# Design review: an antibody Fv against CheW

## The starting design and how it sits

The starting design is an antibody Fv, with heavy and light variable domains, directed at the bacterial chemotaxis protein CheW. Every structure here is a computed model of the complex, and every binding outcome is a prediction from such models rather than a measurement.

Target sequence: MSNAQKVNESFILFELGKTSYGIPSRLVQQMEMLENVTPVPNAPHFVEGITLSRGQVIPLINLRKCFGFEKISHDMKTRLIVVNVNGRTVGFIVDTAREFVMIQSDTIQPPPEQIVGLSGQYLEGIAMLNERLVLLLNIEEVIKVETFTQK

Starting design: VH: EVQLLESGGGLVQPGGSLRLSCAASGFTISEYRMSWVRQAPGKGLEWVSSILGVVGFIYYADSVKGRFTISRDNSKNTLYLQMNSLRAEDTAVYYCARAPFTDGGRKSGEPVWGQGTTVTVSS VL: QAVLTQPASLSASPGASASLTCTLRSGFSVGNYFIYWYQQKPGSPPQYLLRYKSDSNKQQGSGVPSRFSGSKDASANAGILLISGLQSEDEADYYCMILTINSTVFGGGTKLTVL

Predicted structure:
Amino acid sequence: MSNAQKVNESFILFELGKTSYGIPSRLVQQMEMLENVTPVPNAPHFVEGITLSRGQVIPLINLRKCFGFEKISHDMKTRLIVVNVNGRTVGFIVDTAREFVMIQSDTIQPPPEQIVGLSGQYLEGIAMLNERLVLLLNIEEVIKVETFTQK
Amino acid sequence: EVQLLESGGGLVQPGGSLRLSCAASGFTISEYRMSWVRQAPGKGLEWVSSILGVVGFIYYADSVKGRFTISRDNSKNTLYLQMNSLRAEDTAVYYCARAPFTDGGRKSGEPVWGQGTTVTVSS
Amino acid sequence: QAVLTQPASLSASPGASASLTCTLRSGFSVGNYFIYWYQQKPGSPPQYLLRYKSDSNKQQGSGVPSRFSGSKDASANAGILLISGLQSEDEADYYCMILTINSTVFGGGTKLTVL
Repeated sequence: MSNAQKVNESFILFELGKTSYGIPSRLVQQMEMLENVTPVPNAPHFVEGITLSRGQVIPLINLRKCFGFEKISHDMKTRLIVVNVNGRTVGFIVDTAREFVMIQSDTIQPPPEQIVGLSGQYLEGIAMLNERLVLLLNIEEVIKVETFTQK
Repeated sequence: EVQLLESGGGLVQPGGSLRLSCAASGFTISEYRMSWVRQAPGKGLEWVSSILGVVGFIYYADSVKGRFTISRDNSKNTLYLQMNSLRAEDTAVYYCARAPFTDGGRKSGEPVWGQGTTVTVSS
Repeated sequence: QAVLTQPASLSASPGASASLTCTLRSGFSVGNYFIYWYQQKPGSPPQYLLRYKSDSNKQQGSGVPSRFSGSKDASANAGILLISGLQSEDEADYYCMILTINSTVFGGGTKLTVL
């Protein structure tokens, strides 16, 4: 049984550019096409706005902006991943999200000390699936950058 | 055509420094795991360092940590290895290598190797 | 302790088969990795032969004859390169390799002599 790094852990994979990222499926409430974004004045630049989903107001974080990546226009592949962590519900705007995978926990490695293009604080781990690199997000750290609800 | 060309090898005294270059063509180096691998005379292949993917995760073999620095210049499509505090045991042919998969891993190709550049550390 | 272990040498007759092994250290399961194989002749860089993870997930290098094939022996925790119909030009050093997240790991190499 066991610790959280053991077998049969499932992930929703999504992409930003040519890089794959993973969120534990247990944290994902739903995935939607991105529609009807209402801007929020004075929100941090990485907050796209809010949306209503099932009667709930959900803040929307643009992960490219949050990570400091180049902006792209939203299109028909753009997805909203709604997560629930520690009682907070947040939507992540991502380039695509189509894949559900199982990752053996003993194959997950910590990120290296030296990282060039992304702060390691946003990574809980990294994995390889048939030599495909998958970056596993530390969702709690990503949500901390979304501080507009505190101010 | 996919190609890797190493340069910068030479003769250096112990404690000296060299910078190796690996010019890549036919693909974008930031999309692949790029590695330095060396082979001492009469010995096997030894991994030295890698830089992985667009994000740029960097790893070193224990034998070179703190002395060698891997880097890349994406605008020149070139991989580098800065070697400091060189020792006699660093004498080898140094190869630049590309893994067969891109970071996102959609389709496999073949691994790609350069022809190597020789580093000799001798007094 | 070496992650990948290969016998230092192997001899076989022309026309016979040679089975080259690459054993993973405890803590590495052969089922989790592509096992890469390289051939190296004196004075040349290593030449890619093939990689093998499973019968449904393998790749033969361009121009590499079908008499070179990969497999695994799970009970021995080992990858295997099989060379059938040995020819004199198959005399070379053979290296196995795996990619891990944090490194590229080589075996020590096997010198194949064709007598």

Numbering runs sequentially along each chain and follows no antibody scheme.

CDR-H2 lies along a target loop, pairing backbone to backbone: heavy Val55 with target Val116 and Gly117, heavy Gly56 with target Val116, and heavy Ile58 with target Gln114. Heavy Phe57 sits in a hydrophobic patch formed by target Pro112, Ile115, Leu123, Ile126, Leu133 and Leu135, with heavy Tyr59 alongside. In CDR-H3, heavy Asp103 meets the target strand at Leu133, while heavy Arg106 forms a salt bridge with target Glu15 but lies near the like charge of target Arg132. Heavy Glu31 pairs with target Lys18.

Light Phe34, Tyr36 and Leu99 join heavy Phe101 around target Glu131, and light Lys53 hydrogen-bonds to target Asn130. Light Ile101 rests against target Gln109, Ile126, Ala127 and Met128.

## CDR-H2 and the middle of CDR-H3

Trial 1 is heavy I58Q+Y59R, and its predicted status is diminished affinity versus the starting design. Heavy Ile58 supplies a backbone bond to target Gln114, and heavy Tyr59 lies against target Pro112. The variant cannot be placed reliably, so its contacts are unknown. Flexible polar side chains may suit this loop poorly, but the two mutations cannot be judged separately.

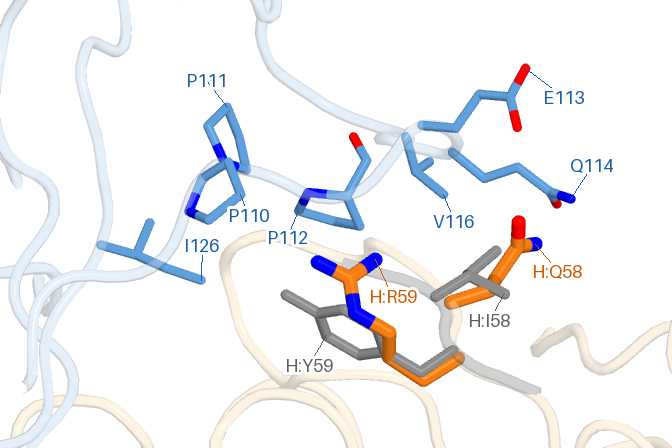
Heavy I58Q+Y59R is laid onto the earlier pose near target Pro112, Gln114 and Val116, with old side chains in gray, new ones in orange and target residues in blue. Here and below, any dashes link polar atoms that lie close in one sampled model; a bond that most other predictions lack is treated as absent in the text.

In trial 2, the predicted effect of heavy D103K is weaker binding. The aspartate sits against target Leu133 and shares a backbone hydrogen bond with it; the lysine variant has no dependable pose. Lysine has the same backbone groups, so the trouble presumably comes from its length or its positive charge, with target Lys18 nearby.

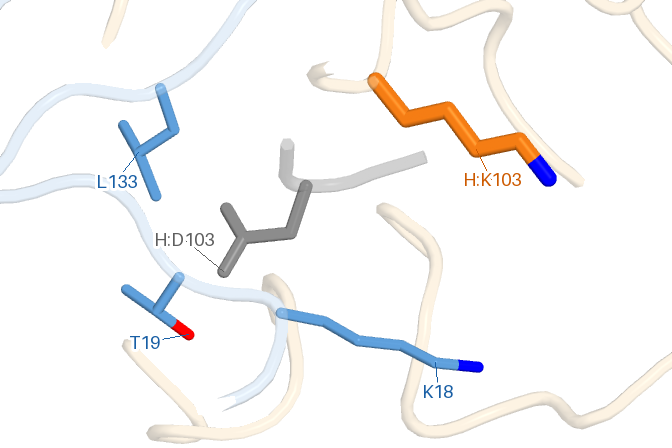
Heavy D103K is laid onto the earlier pose beside target Lys18, Thr19 and Leu133.

If heavy D103V is engineered into the binder, as in trial 3, the target is expected to find it a looser partner. Modelling leaves the fate of the contact with target Leu133 unresolved. Valine is short and neutral, so length and positive charge cannot be the only liabilities here. Losing a compact polar group may matter too.

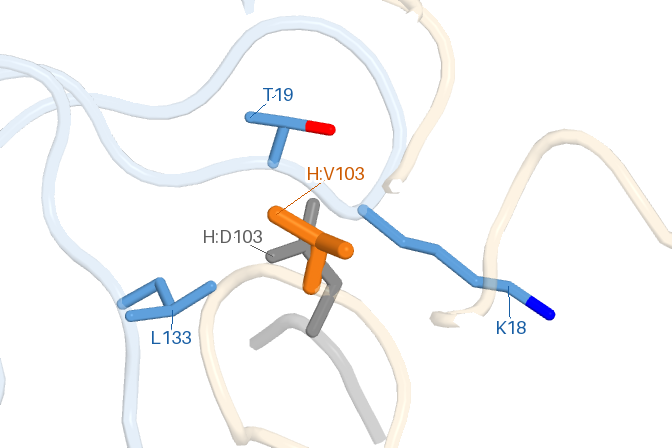
Heavy D103V is shown with target Lys18, Thr19 and Leu133.

## The CDR-L2 rim and the CDR-H3 loop

For the light N57L variant in trial 4, predicted binding improves. This CDR-L2 position only grazes target Asn130, whether it holds asparagine or leucine, and elsewhere light Leu99 loses its contact with target Glu131. These contacts do not explain the gain. The variant becomes the best design so far, and light N57L is carried forward.

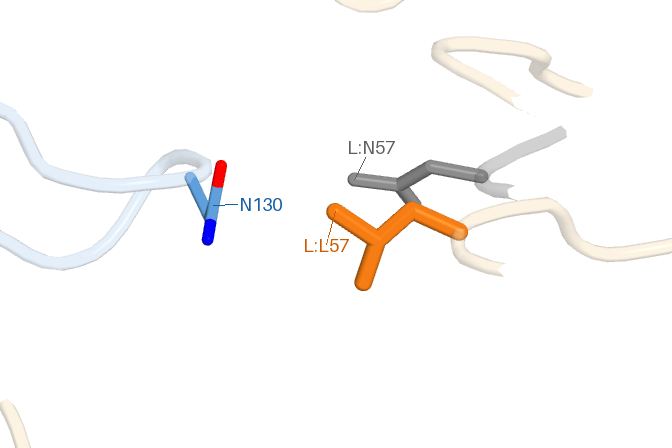
Light N57L is shown beside target Asn130.

When trial 5 introduces heavy G104E, the prediction is looser binding. The glycine skims target Glu15, Lys18, Thr19, Ser20, Arg132 and Leu133, whereas glutamate keeps only a faint contact with Arg132. Having no side chain plausibly lets this part of CDR-H3 lie close to the surface.

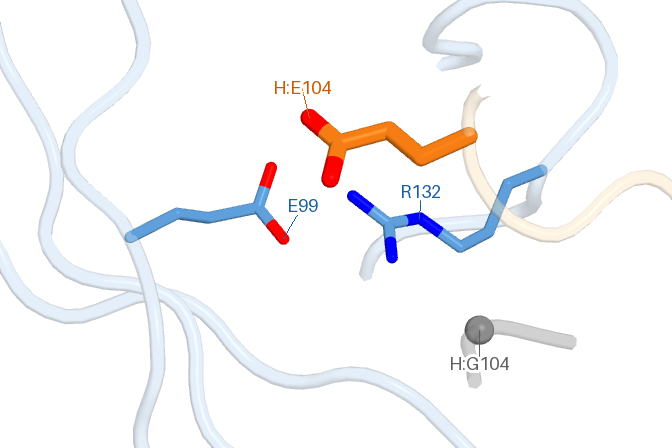
Heavy G104E is shown near target Glu99 and Arg132, with the old binder laid onto the new pose.

## The hydrophobic patch and its surroundings

Trial 6 makes heavy F57R, and predicted affinity is greatly diminished versus the best design so far. Phenylalanine spans the hydrophobic patch, from target Pro112 and Ile115 to Leu133 and Leu135. No trustworthy pose emerges with arginine, which would probably pay heavily for burying a charge among those side chains.

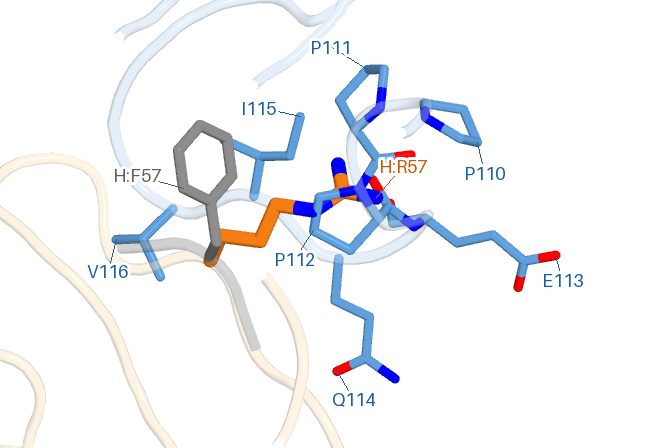
Heavy F57R is laid onto the earlier pose along target Pro110 through Val116.

The expected effect of heavy Y59M + light L57V, trial 7, is much weaker binding. The pair removes the ring resting on target Pro112 and shortens the leucine near target Asn130, and the resulting complex is uncertain. Aromatic rings stack well on proline, which makes the tyrosine a reasonable suspect, but neither mutation is tested alone.

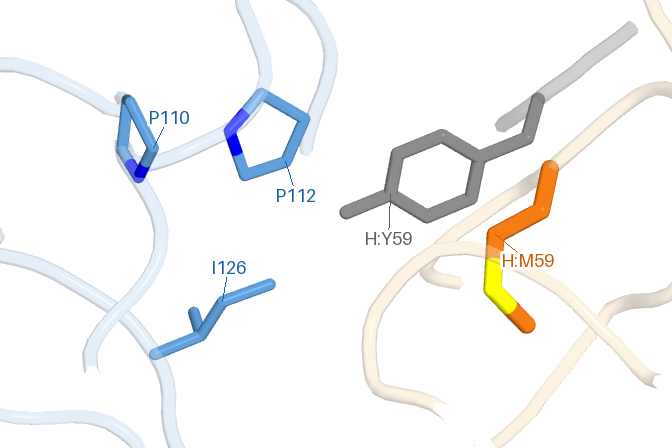
Heavy Y59M is shown with target Pro110, Pro112 and Ile126.

With heavy D103I + light I101T built in for trial 8, the target is predicted to find the binder a far looser partner. In the best design so far, heavy Asp103 touches and hydrogen-bonds to target Thr19, while light Ile101 covers target Gln109 and the strand from Ile126 to Met128. The new contacts cannot be assigned. A polar contact receives a greasy residue and a largely greasy contact receives a polar one, so either could contribute.

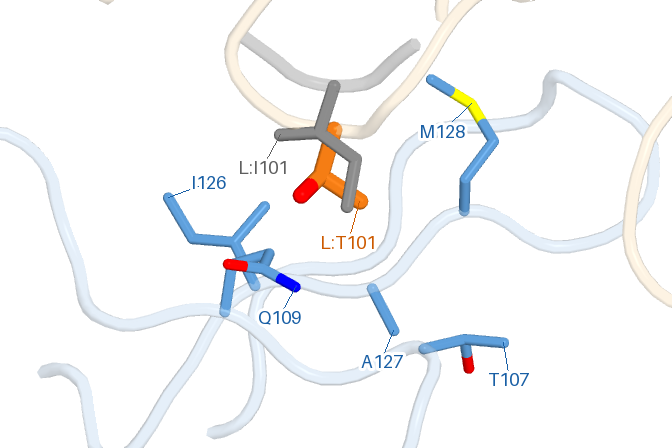
Light I101T is shown with target Thr107, Gln109, Ile126, Ala127 and Met128.

## Where the heavy loops run close to the target

For trial 9, the heavy G104F variant, binding is expected to deteriorate. A bulky ring replaces the glycine that brushes target Lys18 through Ser20, and the model finds no convincing placement. Since glutamate also fares worse here, limited room or a need for glycine's backbone freedom is the simplest inference.

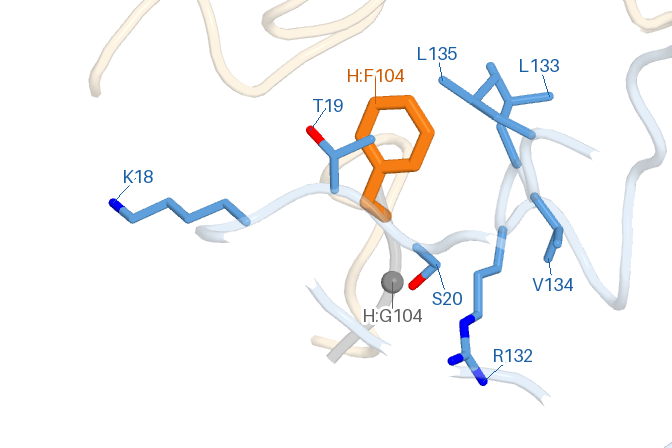
Heavy G104F is shown with target Lys18 through Ser20 and Arg132 through Leu135.

If we introduce heavy I58S, as trial 10 does, we see much looser binding in the prediction. In the best design so far, the isoleucine both leans on target Gln114 and bonds to its backbone; the serine variant has no settled pose. A branched hydrophobic side chain may shelter that bond and favor the extended backbone needed for pairing.

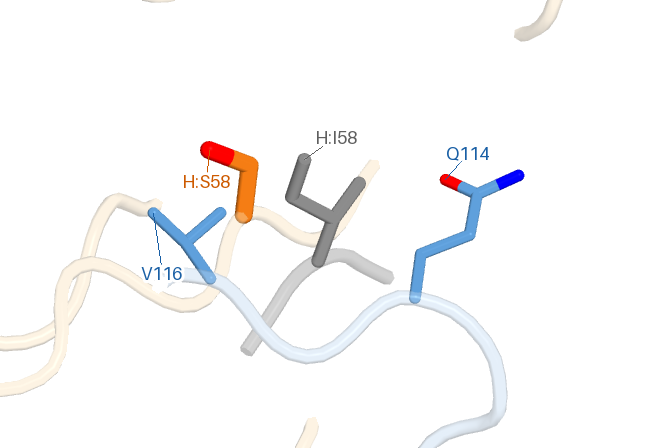
Heavy I58S is shown beside target Gln114 and Val116.

Trial 11 combines heavy F57T + light T100P, and its computed status is sharply diminished affinity. Heavy Phe57 covers the hydrophobic patch, while light Thr100 scarcely reaches target Met128. The variant's geometry is unresolved. Threonine is probably too small for the patch, and proline could distort CDR-L3, but their shares of the loss are unknown.

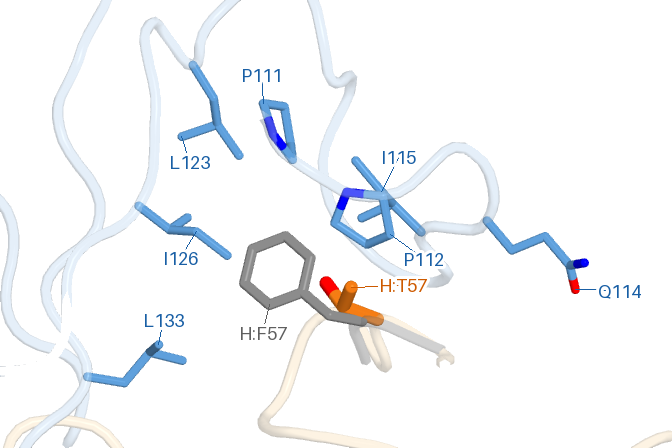
Heavy F57T is laid onto the earlier pose among target residues including Pro112, Ile115, Leu123, Ile126 and Leu133.

## Polar contacts at target Glu131 and Thr19

In trial 12, the modelled effect of light Y36W is that binding gets far weaker. This CDR-L1 tyrosine presses against target Glu131 and hydrogen-bonds to it. Tryptophan yields no reliable complex. It is larger and lacks the hydroxyl, suggesting that the site depends on tyrosine's size or hydrogen-bond geometry.

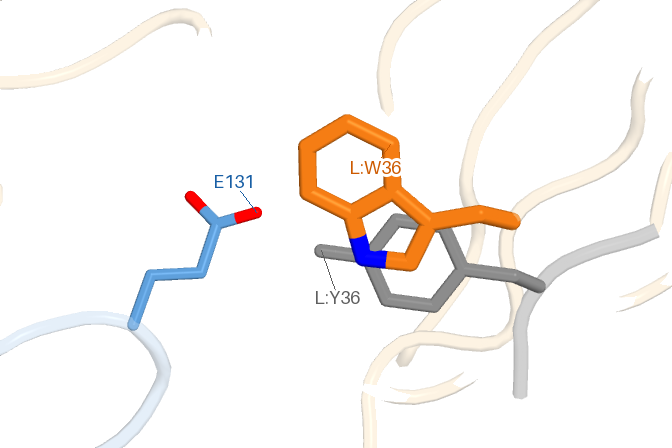
Light Y36W is shown beside target Glu131.

If heavy D103N is engineered in, as in trial 13, the target is expected to find an essentially unchanged partner. Asparagine stays against target Thr19 but loses the hydrogen bond. Elsewhere, heavy Pro100 gains contact with target Glu131, heavy Ser108 hydrogen-bonds to it, and light Tyr36 stops packing against it; heavy Phe101 also reaches target Leu133. These shifts may offset one another, and negative charge appears dispensable at heavy position 103. The mutation is not carried forward.

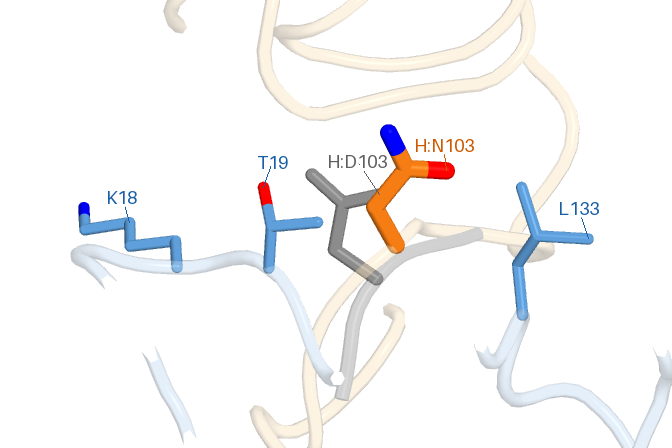
Heavy D103N is shown with target Lys18, Thr19 and Leu133.

## The tip of CDR-H2

For the heavy G56Y variant in trial 14, modelled binding deteriorates severely. The glycine pairs with the backbone of target Val116, and with tyrosine the binder cannot be positioned with confidence. The ring may crowd the target loop or disfavor a backbone shape that glycine adopts easily.

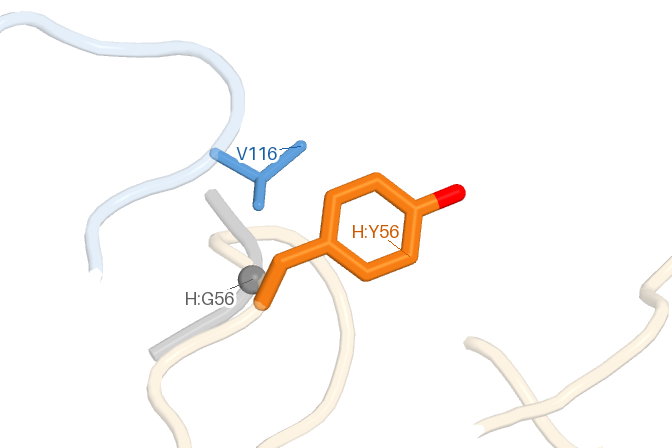
Heavy G56Y is shown beside target Val116.

Introducing heavy F57Y+G105K in trial 15 gives much looser predicted binding. Beforehand, heavy Phe57 occupies the hydrophobic patch and heavy Gly105 lightly contacts target Arg132; afterward, the pose is uncertain. A hydroxyl among nonpolar residues and a lysine near an arginine are both plausible costs, and this trial does not separate them.

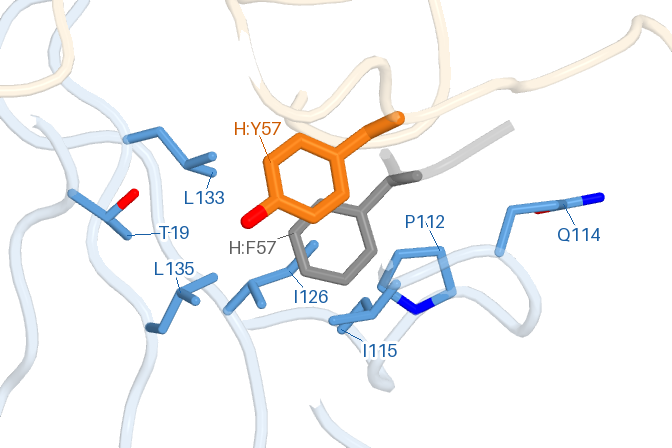
Heavy F57Y is shown among target residues including Pro112, Ile115, Ile126, Leu133 and Leu135.

## The edges of CDR-H3, CDR-H1 and CDR-L3

Trial 16 is heavy F101K, with predicted affinity improved over the best design so far. In that design the phenylalanine makes only glancing contact with target Glu131 and Arg132, so there may be little packing to lose. The lysine lies near target Lys18, a like-charge pairing that does not explain the gain. Heavy F101K is carried forward alongside light N57L.

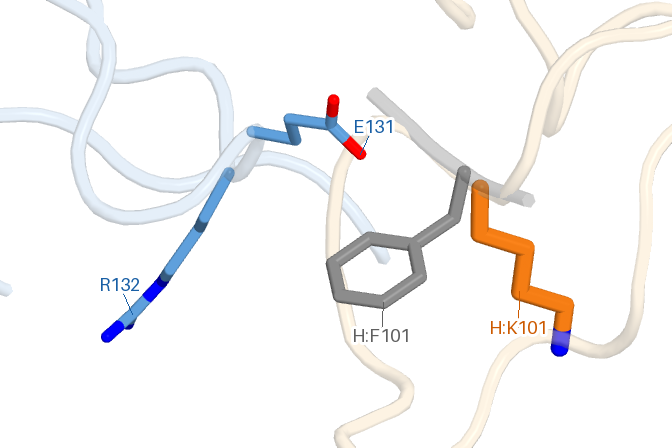
Heavy F101K is shown with target Glu131 and Arg132.

In trial 17, the predicted effect of heavy S30D + light T100Q is stronger binding. Heavy position 30, in CDR-H1, has no consistent target contact before or after, and light position 100, in CDR-L3, still only brushes target Met128. Light Arg51, in the framework, newly packs against target Glu131. The benefit may therefore be indirect, and neither mutation can be credited alone. Both are kept.

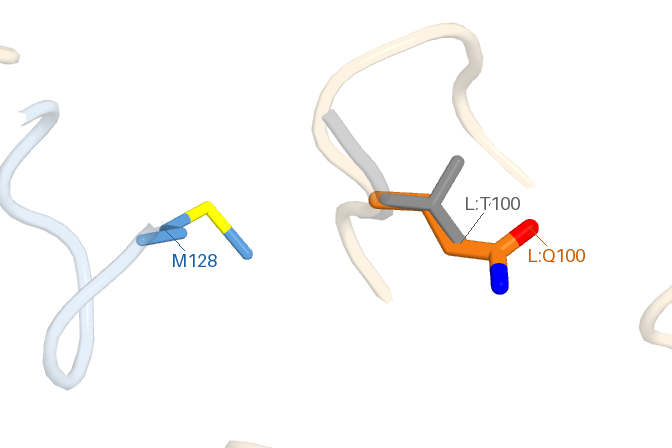
Light T100Q is shown beside target Met128.

## The whole interface

The best design overall carries heavy S30D+F101K and light N57L+T100Q, and it is predicted to bind far better than the start.

Final design: VH: EVQLLESGGGLVQPGGSLRLSCAASGFTIDEYRMSWVRQAPGKGLEWVSSILGVVGFIYYADSVKGRFTISRDNSKNTLYLQMNSLRAEDTAVYYCARAPKTDGGRKSGEPVWGQGTTVTVSS VL: QAVLTQPASLSASPGASASLTCTLRSGFSVGNYFIYWYQQKPGSPPQYLLRYKSDSLKQQGSGVPSRFSGSKDASANAGILLISGLQSEDEADYYCMILQINSTVFGGGTKLTVL

Its interface is modelled with moderate confidence. The CDR-H2 backbone pairing persists. Heavy Thr102 now makes the backbone bond to target Leu133, which heavy Leu52 also contacts, and light Arg51 forms a salt bridge with target Glu131.

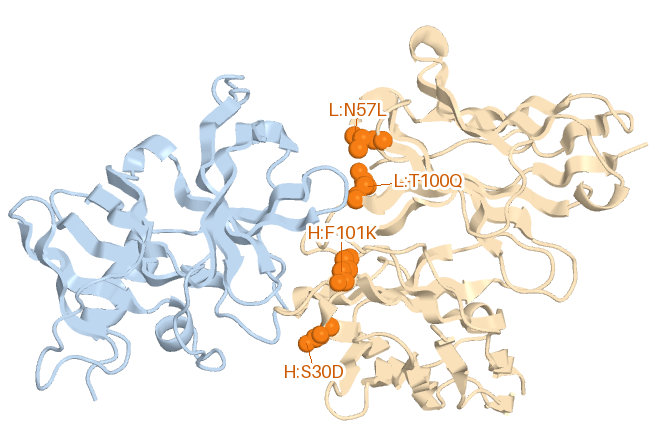
The whole final complex is shown with the target in pale blue, the binder in pale orange and side chains that differ from the start as orange spheres.

## What CheW wants from a binder

The predictions favor a CDR-H2 that pairs with the backbone of target Gln114, Val116 and Gly117, with glycine at heavy 56, phenylalanine at heavy 57 for the hydrophobic patch, and a branched hydrophobic residue such as isoleucine at heavy 58. They also favor light Tyr36 as a hydrogen-bond partner for target Glu131. Heavy Tyr59 and light Ile101 look worth keeping for their nonpolar contacts, although that evidence comes only from paired mutations. In CDR-H3, the preference is for a compact polar residue, aspartate or asparagine, at heavy 103 and glycine at heavy 104.

The models argue against putting charge into the hydrophobic patch, adding side chains to those close-lying glycines, or enlarging light Tyr36. The predicted gains come from the margins, with leucine at light 57, lysine at heavy 101, and heavy Asp30 together with light Gln100, although direct contacts say little about why they help.